# Mutations in a minibinder against an Arcobacteraceae redoxin domain-containing protein

Target sequence: MVNFWATWCPICALEEQNIENLSKDFEVITIATQSGSNEEIEKYLKDKNLSFKVVNDEYGLLSTEFNVKAFPTTFIYDKNKNLKFTEVGYTSTFGLKLRLLWSSF

Starting binder: SLLSFMLANLKSDMKLIEKMRKALKKGKIKNPKYIVNELIKVFNEEHDDDDDDDDDDDESDEDLLKKLDKLHDKMEKKFKKLEKKAKSQ

This is the structural model for those sequences.
């Protein structure tokens, strides 16, 4: 699962605990877009007690490559790395887990 | 709004549960017991359901189909409650 978010995105903040919960059982990579330096992102994660993996997209290059136009955006892939779901906006832990489990077939 | 996102997500979730039910009937799900029971567990934990629906029932495909139907009914009830709340705002 690949999740695009930003520190200035209030909807992303509502989803961050859902992503944290899923990161314990699934391979989760998050991409922080235009959210400052690595140090600023590390402080944000520490202050929120979050441990999920973050790739810093400081200048929005990855979000542009993935054609991400709104935050949060979540891409869910199957075991063969084929894209199965694109979820734009808030998605609950149940909603994401449902799609992750569906994609595991 | 947050309520609008929750309604759209829950509707999409219900459609995917319907697809999962069809896949289970066709025998296309590799770990059906784990998947069905895990989805029910997460739904109940996340939505604070007052009903005790966590039955550790028999592992037949028919029993799992009944569990999915029950989950879908609970999701529909939740959708209707949220829809009423959104209208009152």
């Amino acid at each position: 699962m690949v999740n695009f978010w930003a520190t200035w995105c209030p909807i992303c903040a509502l989803e961050e605990q859902n992503i944290e919960n899923l990161s314990k059982d699934f391979e989760v990579i998050t991409i922080a877009t235009q959210s400052g330096s690595n140090e600023e992102i590390e402080k944000y994660l520490k202050d929120k007690n979050l441990s999920f993996k973050v790739v810093n997209d400081e200048y929005g290059l990855l979000s542009t490559e993935f054609n991400v136009k709104a935050f949060p955006t979540t891409f869910i892939y199957d075991k063969n790395k084929n894209l199965k779901f694109t979820e734009v906006g808030y998605t609950s832990t149940f909603g994401l887990k449902l799609r992750l489990l569906w994609s595991s077939f | 709004s947050l309520l609008s996102f929750m309604l759209a997500n829950l509707k999409s979730d219900m459609k995917l549960i319907e697809k999962m039910r069809k896949a289970l009937k066709k025998g296309k799900i590799k770990n059906p017991k784990y998947i069905v029971n895990e989805l029910i567990k997460v739904f109940n934990e996340e939505h604070d359901d007052d009903d005790d629906d966590d039955d550790d029932d028999d592992e037949s495909d028919e029993d799992l189909l009944k569990k999915l139907d029950k989950l879908h009914d609970k999701m529909e009830k939740k959708f209707k409650k949220l829809e009423k709340k959104a209208k009152s705002q």

All structures and binding outcomes here were computed, and none was tested experimentally.

## I29E and V42E

Incorporating I29E and V42E reduced predicted affinity, so the starting binder stayed. Glu29 still met target Phe105, and Glu42 formed a salt bridge with target Lys97. Both mutations put charge against aromatic surface, at a desolvation cost that may have outweighed the bridge.

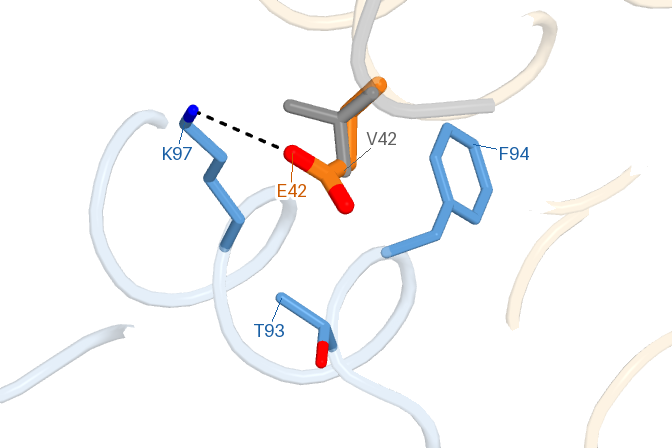
V42E beside target Thr93, Phe94 and Lys97, with the old side chain gray, the new one orange and target residues blue. Dashes in these pictures mark polar contacts in a single prediction; a bond that most other predictions lack is treated as absent in the text.

## K19A and I35Y

With K19A and I35Y, predicted binding went down, and both were dropped. In helix 1, Ala19 kept contact with target Trp102. In helix 2, Tyr35 added target Phe105 to its contact with Leu101, but binder Val42 lost target Lys97, perhaps because the bulky ring shifted the helix.

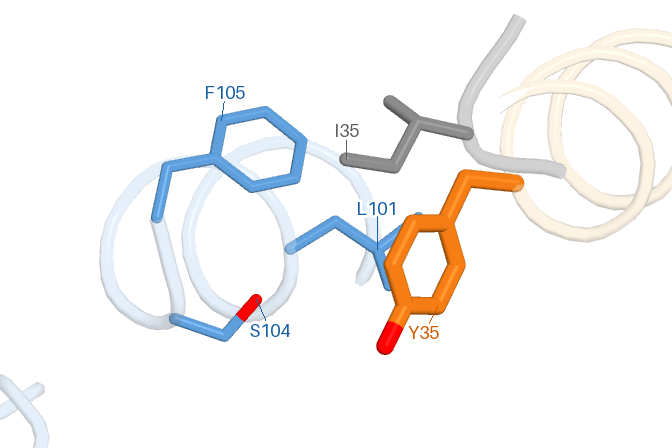
I35Y beside target Leu101, Ser104 and Phe105.

## F5L and N9S

The next mutant carried F5L and N9S, and the computed outcome was an improvement, making it the best design so far. Position 5 went from grazing target Tyr90 to grazing Ile11, and Ser9 gave up asparagine's hydrogen bond to the Tyr90 backbone. Binder Met6 now lay against Tyr90, possibly given room by the smaller side chains.

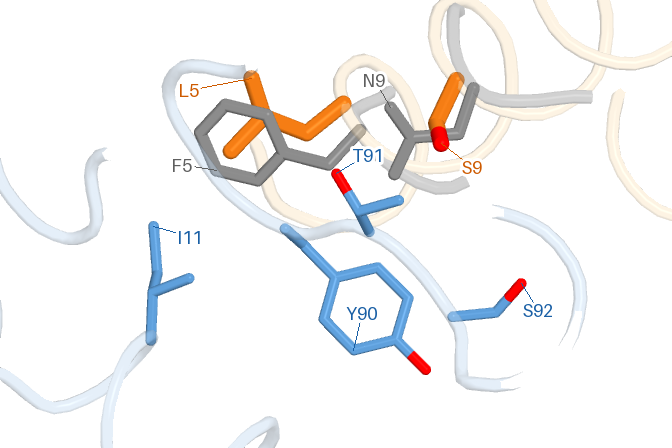
N9S and F5L beside target Ile11, Tyr90, Thr91 and Ser92.

## I35M and E46M

Given I35M and E46M, the binder was predicted to bind less readily, and neither was kept. Met35 touched the same target residues as isoleucine. Met46, in helix 2, lay against target Ser92 and Phe94 but lost glutamate's hydrogen bonds to the Thr93 and Phe94 backbone, a plausible cause of the decline.

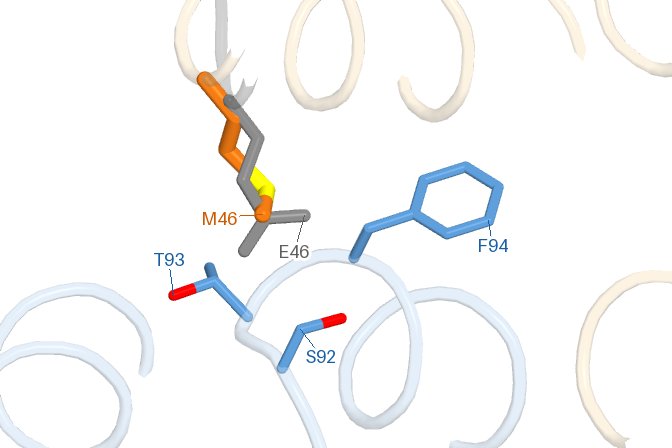
E46M beside target Ser92, Thr93 and Phe94.

## L16K and E46P

The complex bearing L16K and E46P was likely far looser than with the best design so far, and the mutant was discarded. Lys16 lost leucine's contacts with target Leu98 and Trp102 and brought positive charge near Arg99. Pro46 made no steady target contact and may also have distorted helix 2.

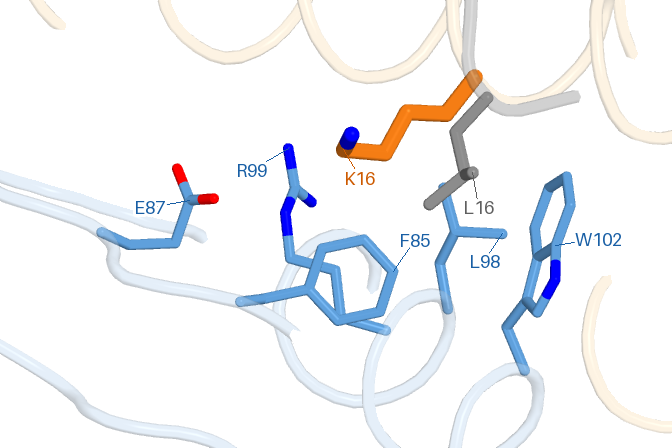
L16K beside target Phe85, Glu87, Leu98, Arg99 and Trp102.

## K19R and E46L

Under K19R and E46L, modelled binding was worse, and both were dropped. Arg19 rested on target Trp102 as lysine had. Leu46 touched target Thr93 and Phe94 without hydrogen bonding to their backbone, again suggesting that nonpolar contact could not replace glutamate's bonds.

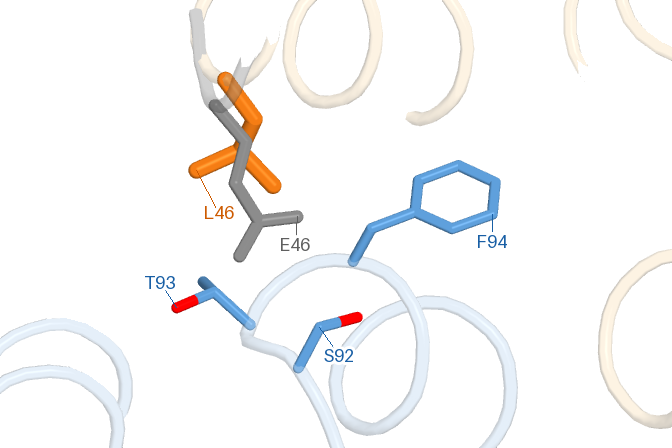
E46L beside target Ser92, Thr93 and Phe94.

## A23L and V42T

Incorporating A23L and V42T boosted predicted affinity, and both were carried forward. Ala23 had only brushed target Trp102, whereas leucine settled against Trp102 and Phe105. Thr42, similar to valine in shape, kept target Thr93, Phe94 and Lys97 and added a hydrogen bond to Lys97. Either mutation could explain the gain.

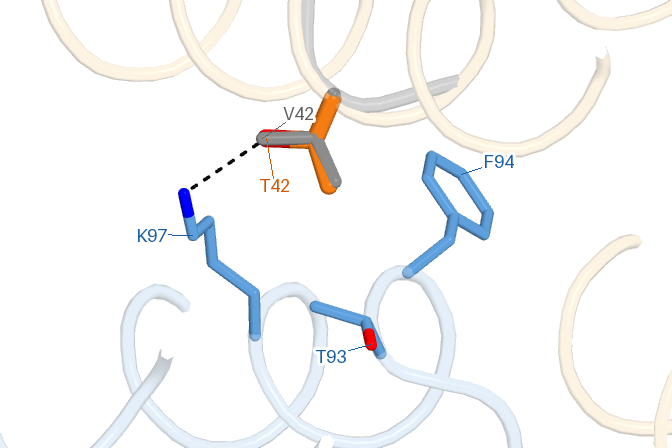
V42T beside target Thr93, Phe94 and Lys97.

## K22R and I35V

With K22R and I35V, predicted binding stayed about level, so neither was adopted. Position 22 had no steady target contact before or after. The shorter Val35 still reached target Phe105, and binder Ile17 picked up target Phe94 without evident benefit.

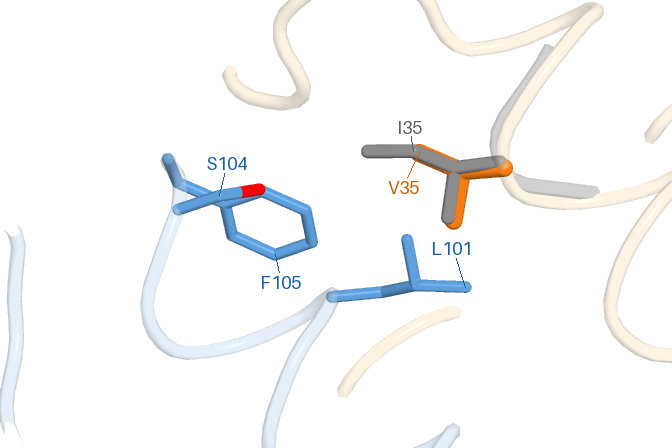
I35V beside target Leu101, Ser104 and Phe105.

## I35L and F43V

The next mutant combined I35L and F43V, and the computed outcome was a steep decline that ruled it out. Leu35 added target Leu101, and Val43 still touched target Phe94, but binder Glu46 lost its hydrogen bond to the target Thr93 backbone. Removing the ring at 43 may have weakened support around Phe94.

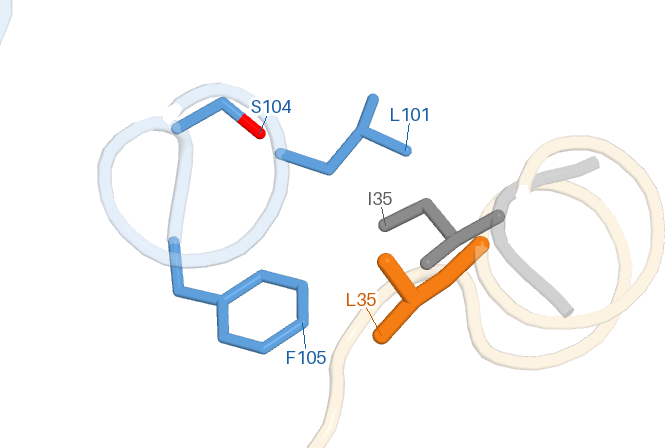
I35L beside target Leu101, Ser104 and Phe105.

## L16A and F43I

With L16A and F43I, the binder was predicted to bind far less readily, and both were discarded. Leu16 had spanned target Phe85, Leu98, Arg99 and Trp102, while alanine reached only Leu98. Ile43 retained target Phe94 with a smaller surface. Both mutations probably left hydrophobic space unfilled.

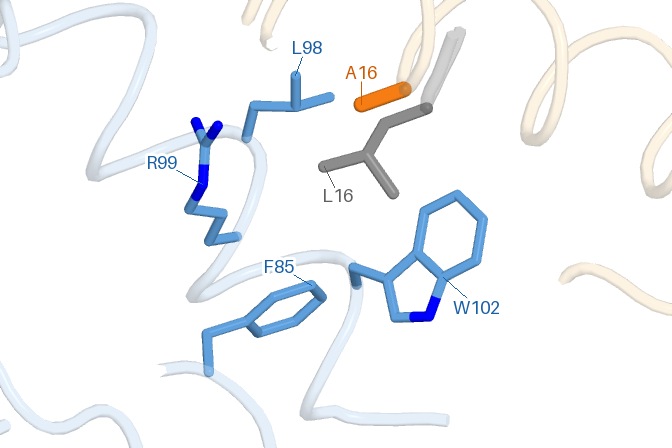
L16A beside target Phe85, Leu98, Arg99 and Trp102.

## S9D and I35V

The complex bearing S9D and I35V was likely looser than with the best design so far, and the mutant was set aside. Ser9 had only skimmed the target's Tyr90–Ser92 loop, whereas Asp9 hydrogen bonded to the Ser92 backbone and side chain. Val35 kept target Phe105. These contacts did not explain the decline.

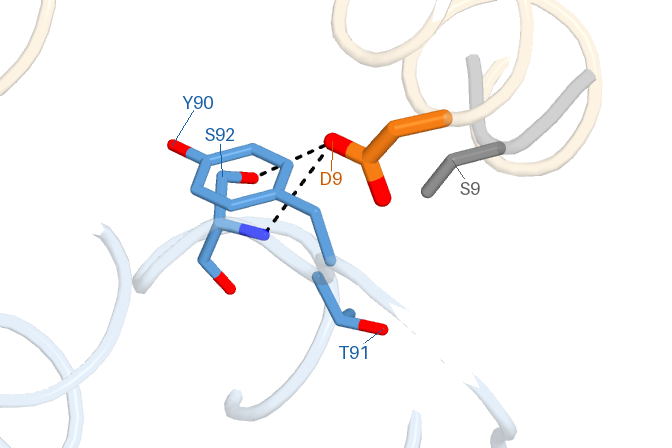
S9D beside target Tyr90, Thr91 and Ser92.

## L16W and I17E

Under L16W and I17E, modelled binding was worse, and neither was kept. Trp16 lost leucine's contact with target Arg99, Glu17 only grazed target Leu98, and binder Asp13 lost Leu98 too. A bulky ring and a new charge may each have disturbed this largely nonpolar patch.

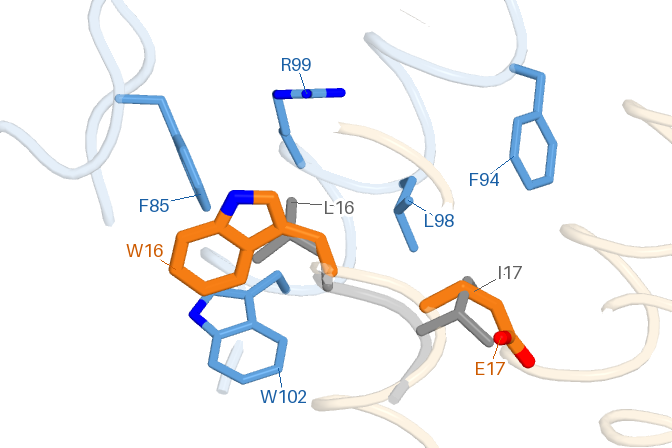
L16W and I17E beside target Phe85, Phe94, Leu98, Arg99 and Trp102.

## L2T and E38L

Incorporating L2T and E38L reduced predicted affinity, and both were dropped. Thr2 still met target Leu14, though with less nonpolar surface. Leu38, in helix 2, lay against target Lys97 and Leu101 but gave up glutamate's salt bridge to Lys97, a likely cost.

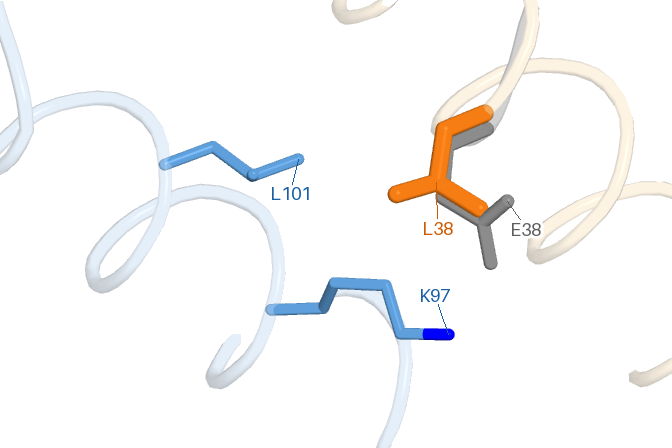
E38L beside target Lys97 and Leu101.

## L5K and I35V

With L5K and I35V, predicted binding stayed about the same, and the best design so far stood. Lys5 hydrogen bonded to the target Val88 backbone, and Val35 added target Leu101. Binder Leu2 moved from target Leu14 to Tyr90, which binder Met6 lost. Gains and losses may have cancelled.

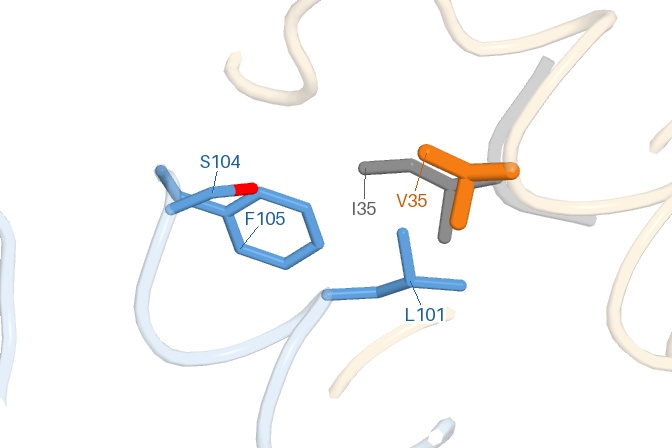
I35V beside target Leu101, Ser104 and Phe105.

## S9D and D13N

The next mutant paired S9D with D13N, and the computed outcome was an improvement, making it the best design so far. Asp9 again hydrogen bonded to target Ser92. Asn13 traded a salt bridge with target Arg99 for a hydrogen bond, keeping Phe94 and Leu98. Since S9D had fared worse alongside I35V, Asp9 may need a neutral residue one turn away at 13, although neither mutation was tested alone.

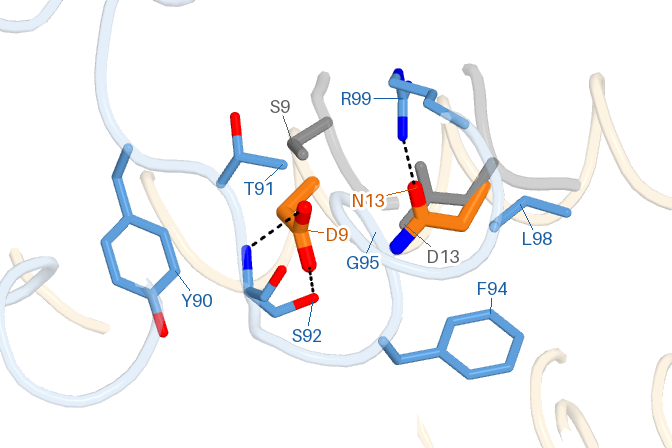
D13N and S9D beside target Tyr90, Thr91, Ser92, Phe94, Gly95, Leu98 and Arg99.

## L16Y and E38R

Given L16Y and E38R, the binder was predicted to bind less readily, and neither was kept. Tyr16 retained leucine's contacts and reached target Trp102. Arg38 formed a salt bridge with target Asp25 but put positive charge beside Lys97, probably turning an attraction into repulsion.

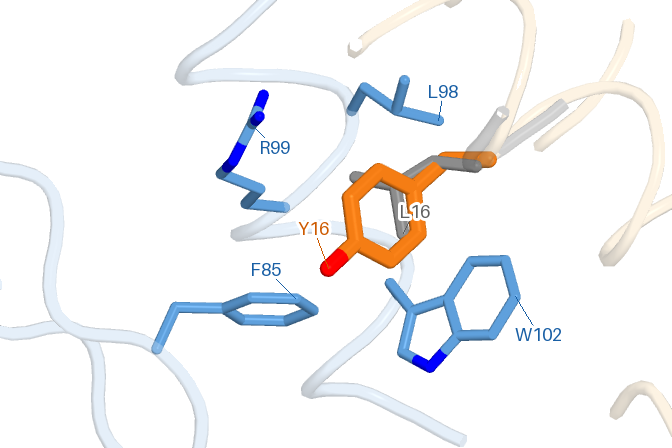
L16Y beside target Phe85, Leu98, Arg99 and Trp102.

## M20Y and E38I

The complex bearing M20Y and E38I was likely looser than with the best design so far, and the mutant was dropped. Met20 had touched only target Trp102, while tyrosine added Leu98, Phe105 and backbone hydrogen bonds. Ile38 merely grazed target Lys97 and Leu101, and the lost salt bridge may have outweighed those additions.

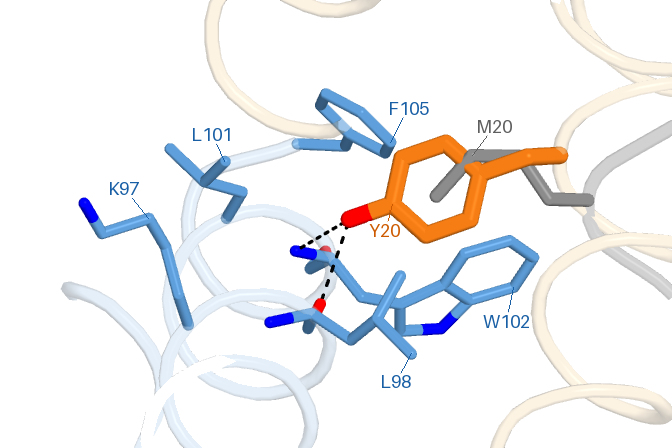
M20Y beside target Lys97, Leu98, Leu101, Trp102 and Phe105.

## L39I and E46Q

Under L39I and E46Q, modelled binding was far worse, and both were discarded. Ile39 kept target Phe94, Leu98 and Leu101, but binder Ile17 and Leu71 lost Phe94, hinting that the altered branching disturbed the fit. Gln46 still hydrogen bonded to the target Phe94 backbone but no longer to that of Thr93.

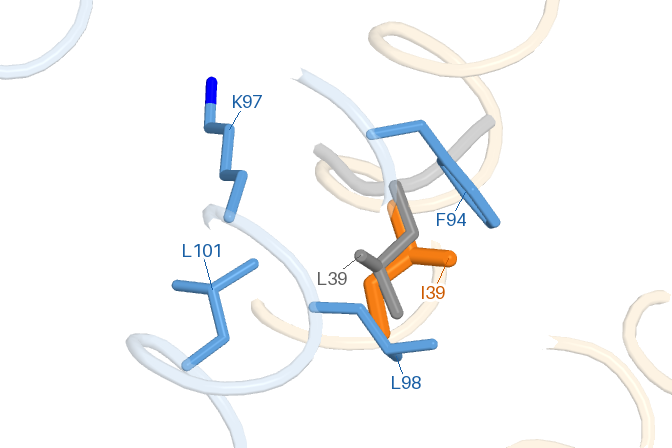
L39I beside target Phe94, Lys97, Leu98 and Leu101.

## The resulting design

The best design overall differed from the start by F5L, N9D, D13N, A23L and V42T. It was predicted to bind far better, with a confidently modelled interface.

Final binder: SLLSLMLADLKSNMKLIEKMRKLLKKGKIKNPKYIVNELIKTFNEEHDDDDDDDDDDDESDEDLLKKLDKLHDKMEKKFKKLEKKAKSQ

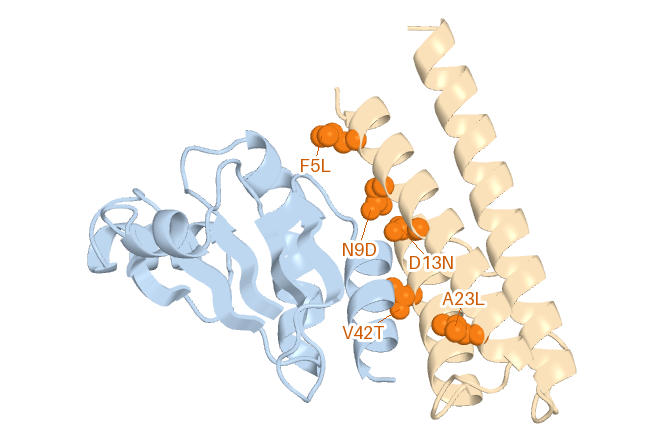
The whole final complex, with the target pale blue, the binder pale orange and side chains that differ from the start as orange spheres.

## What the target wants

Because mutations came in pairs, preferences at single positions remain inferences. The predictions favored nonpolar cover for target Phe94, Leu98, Leu101, Trp102 and Phe105, supplied chiefly by binder Leu16, Ile17, Met20, Leu23, Ile35, Leu39 and Phe43, with Leu71 and Met75 from helix 3. Shape appeared to matter: every mutant replacing Leu16, Leu39 or Phe43 fared worse, while valine at 35 could be tolerated.

Around that patch, the predictions favored specific polar partners: binder Glu46 for the target Thr93–Phe94 backbone, Glu38 and Thr42 for target Lys97, and Asp9 together with Asn13 for target Ser92 and Arg99. They disfavored replacing either glutamate, putting positive charge near target Lys97 or Arg99, and introducing acids at binder positions 17, 29 or 42, against the hydrophobic surface.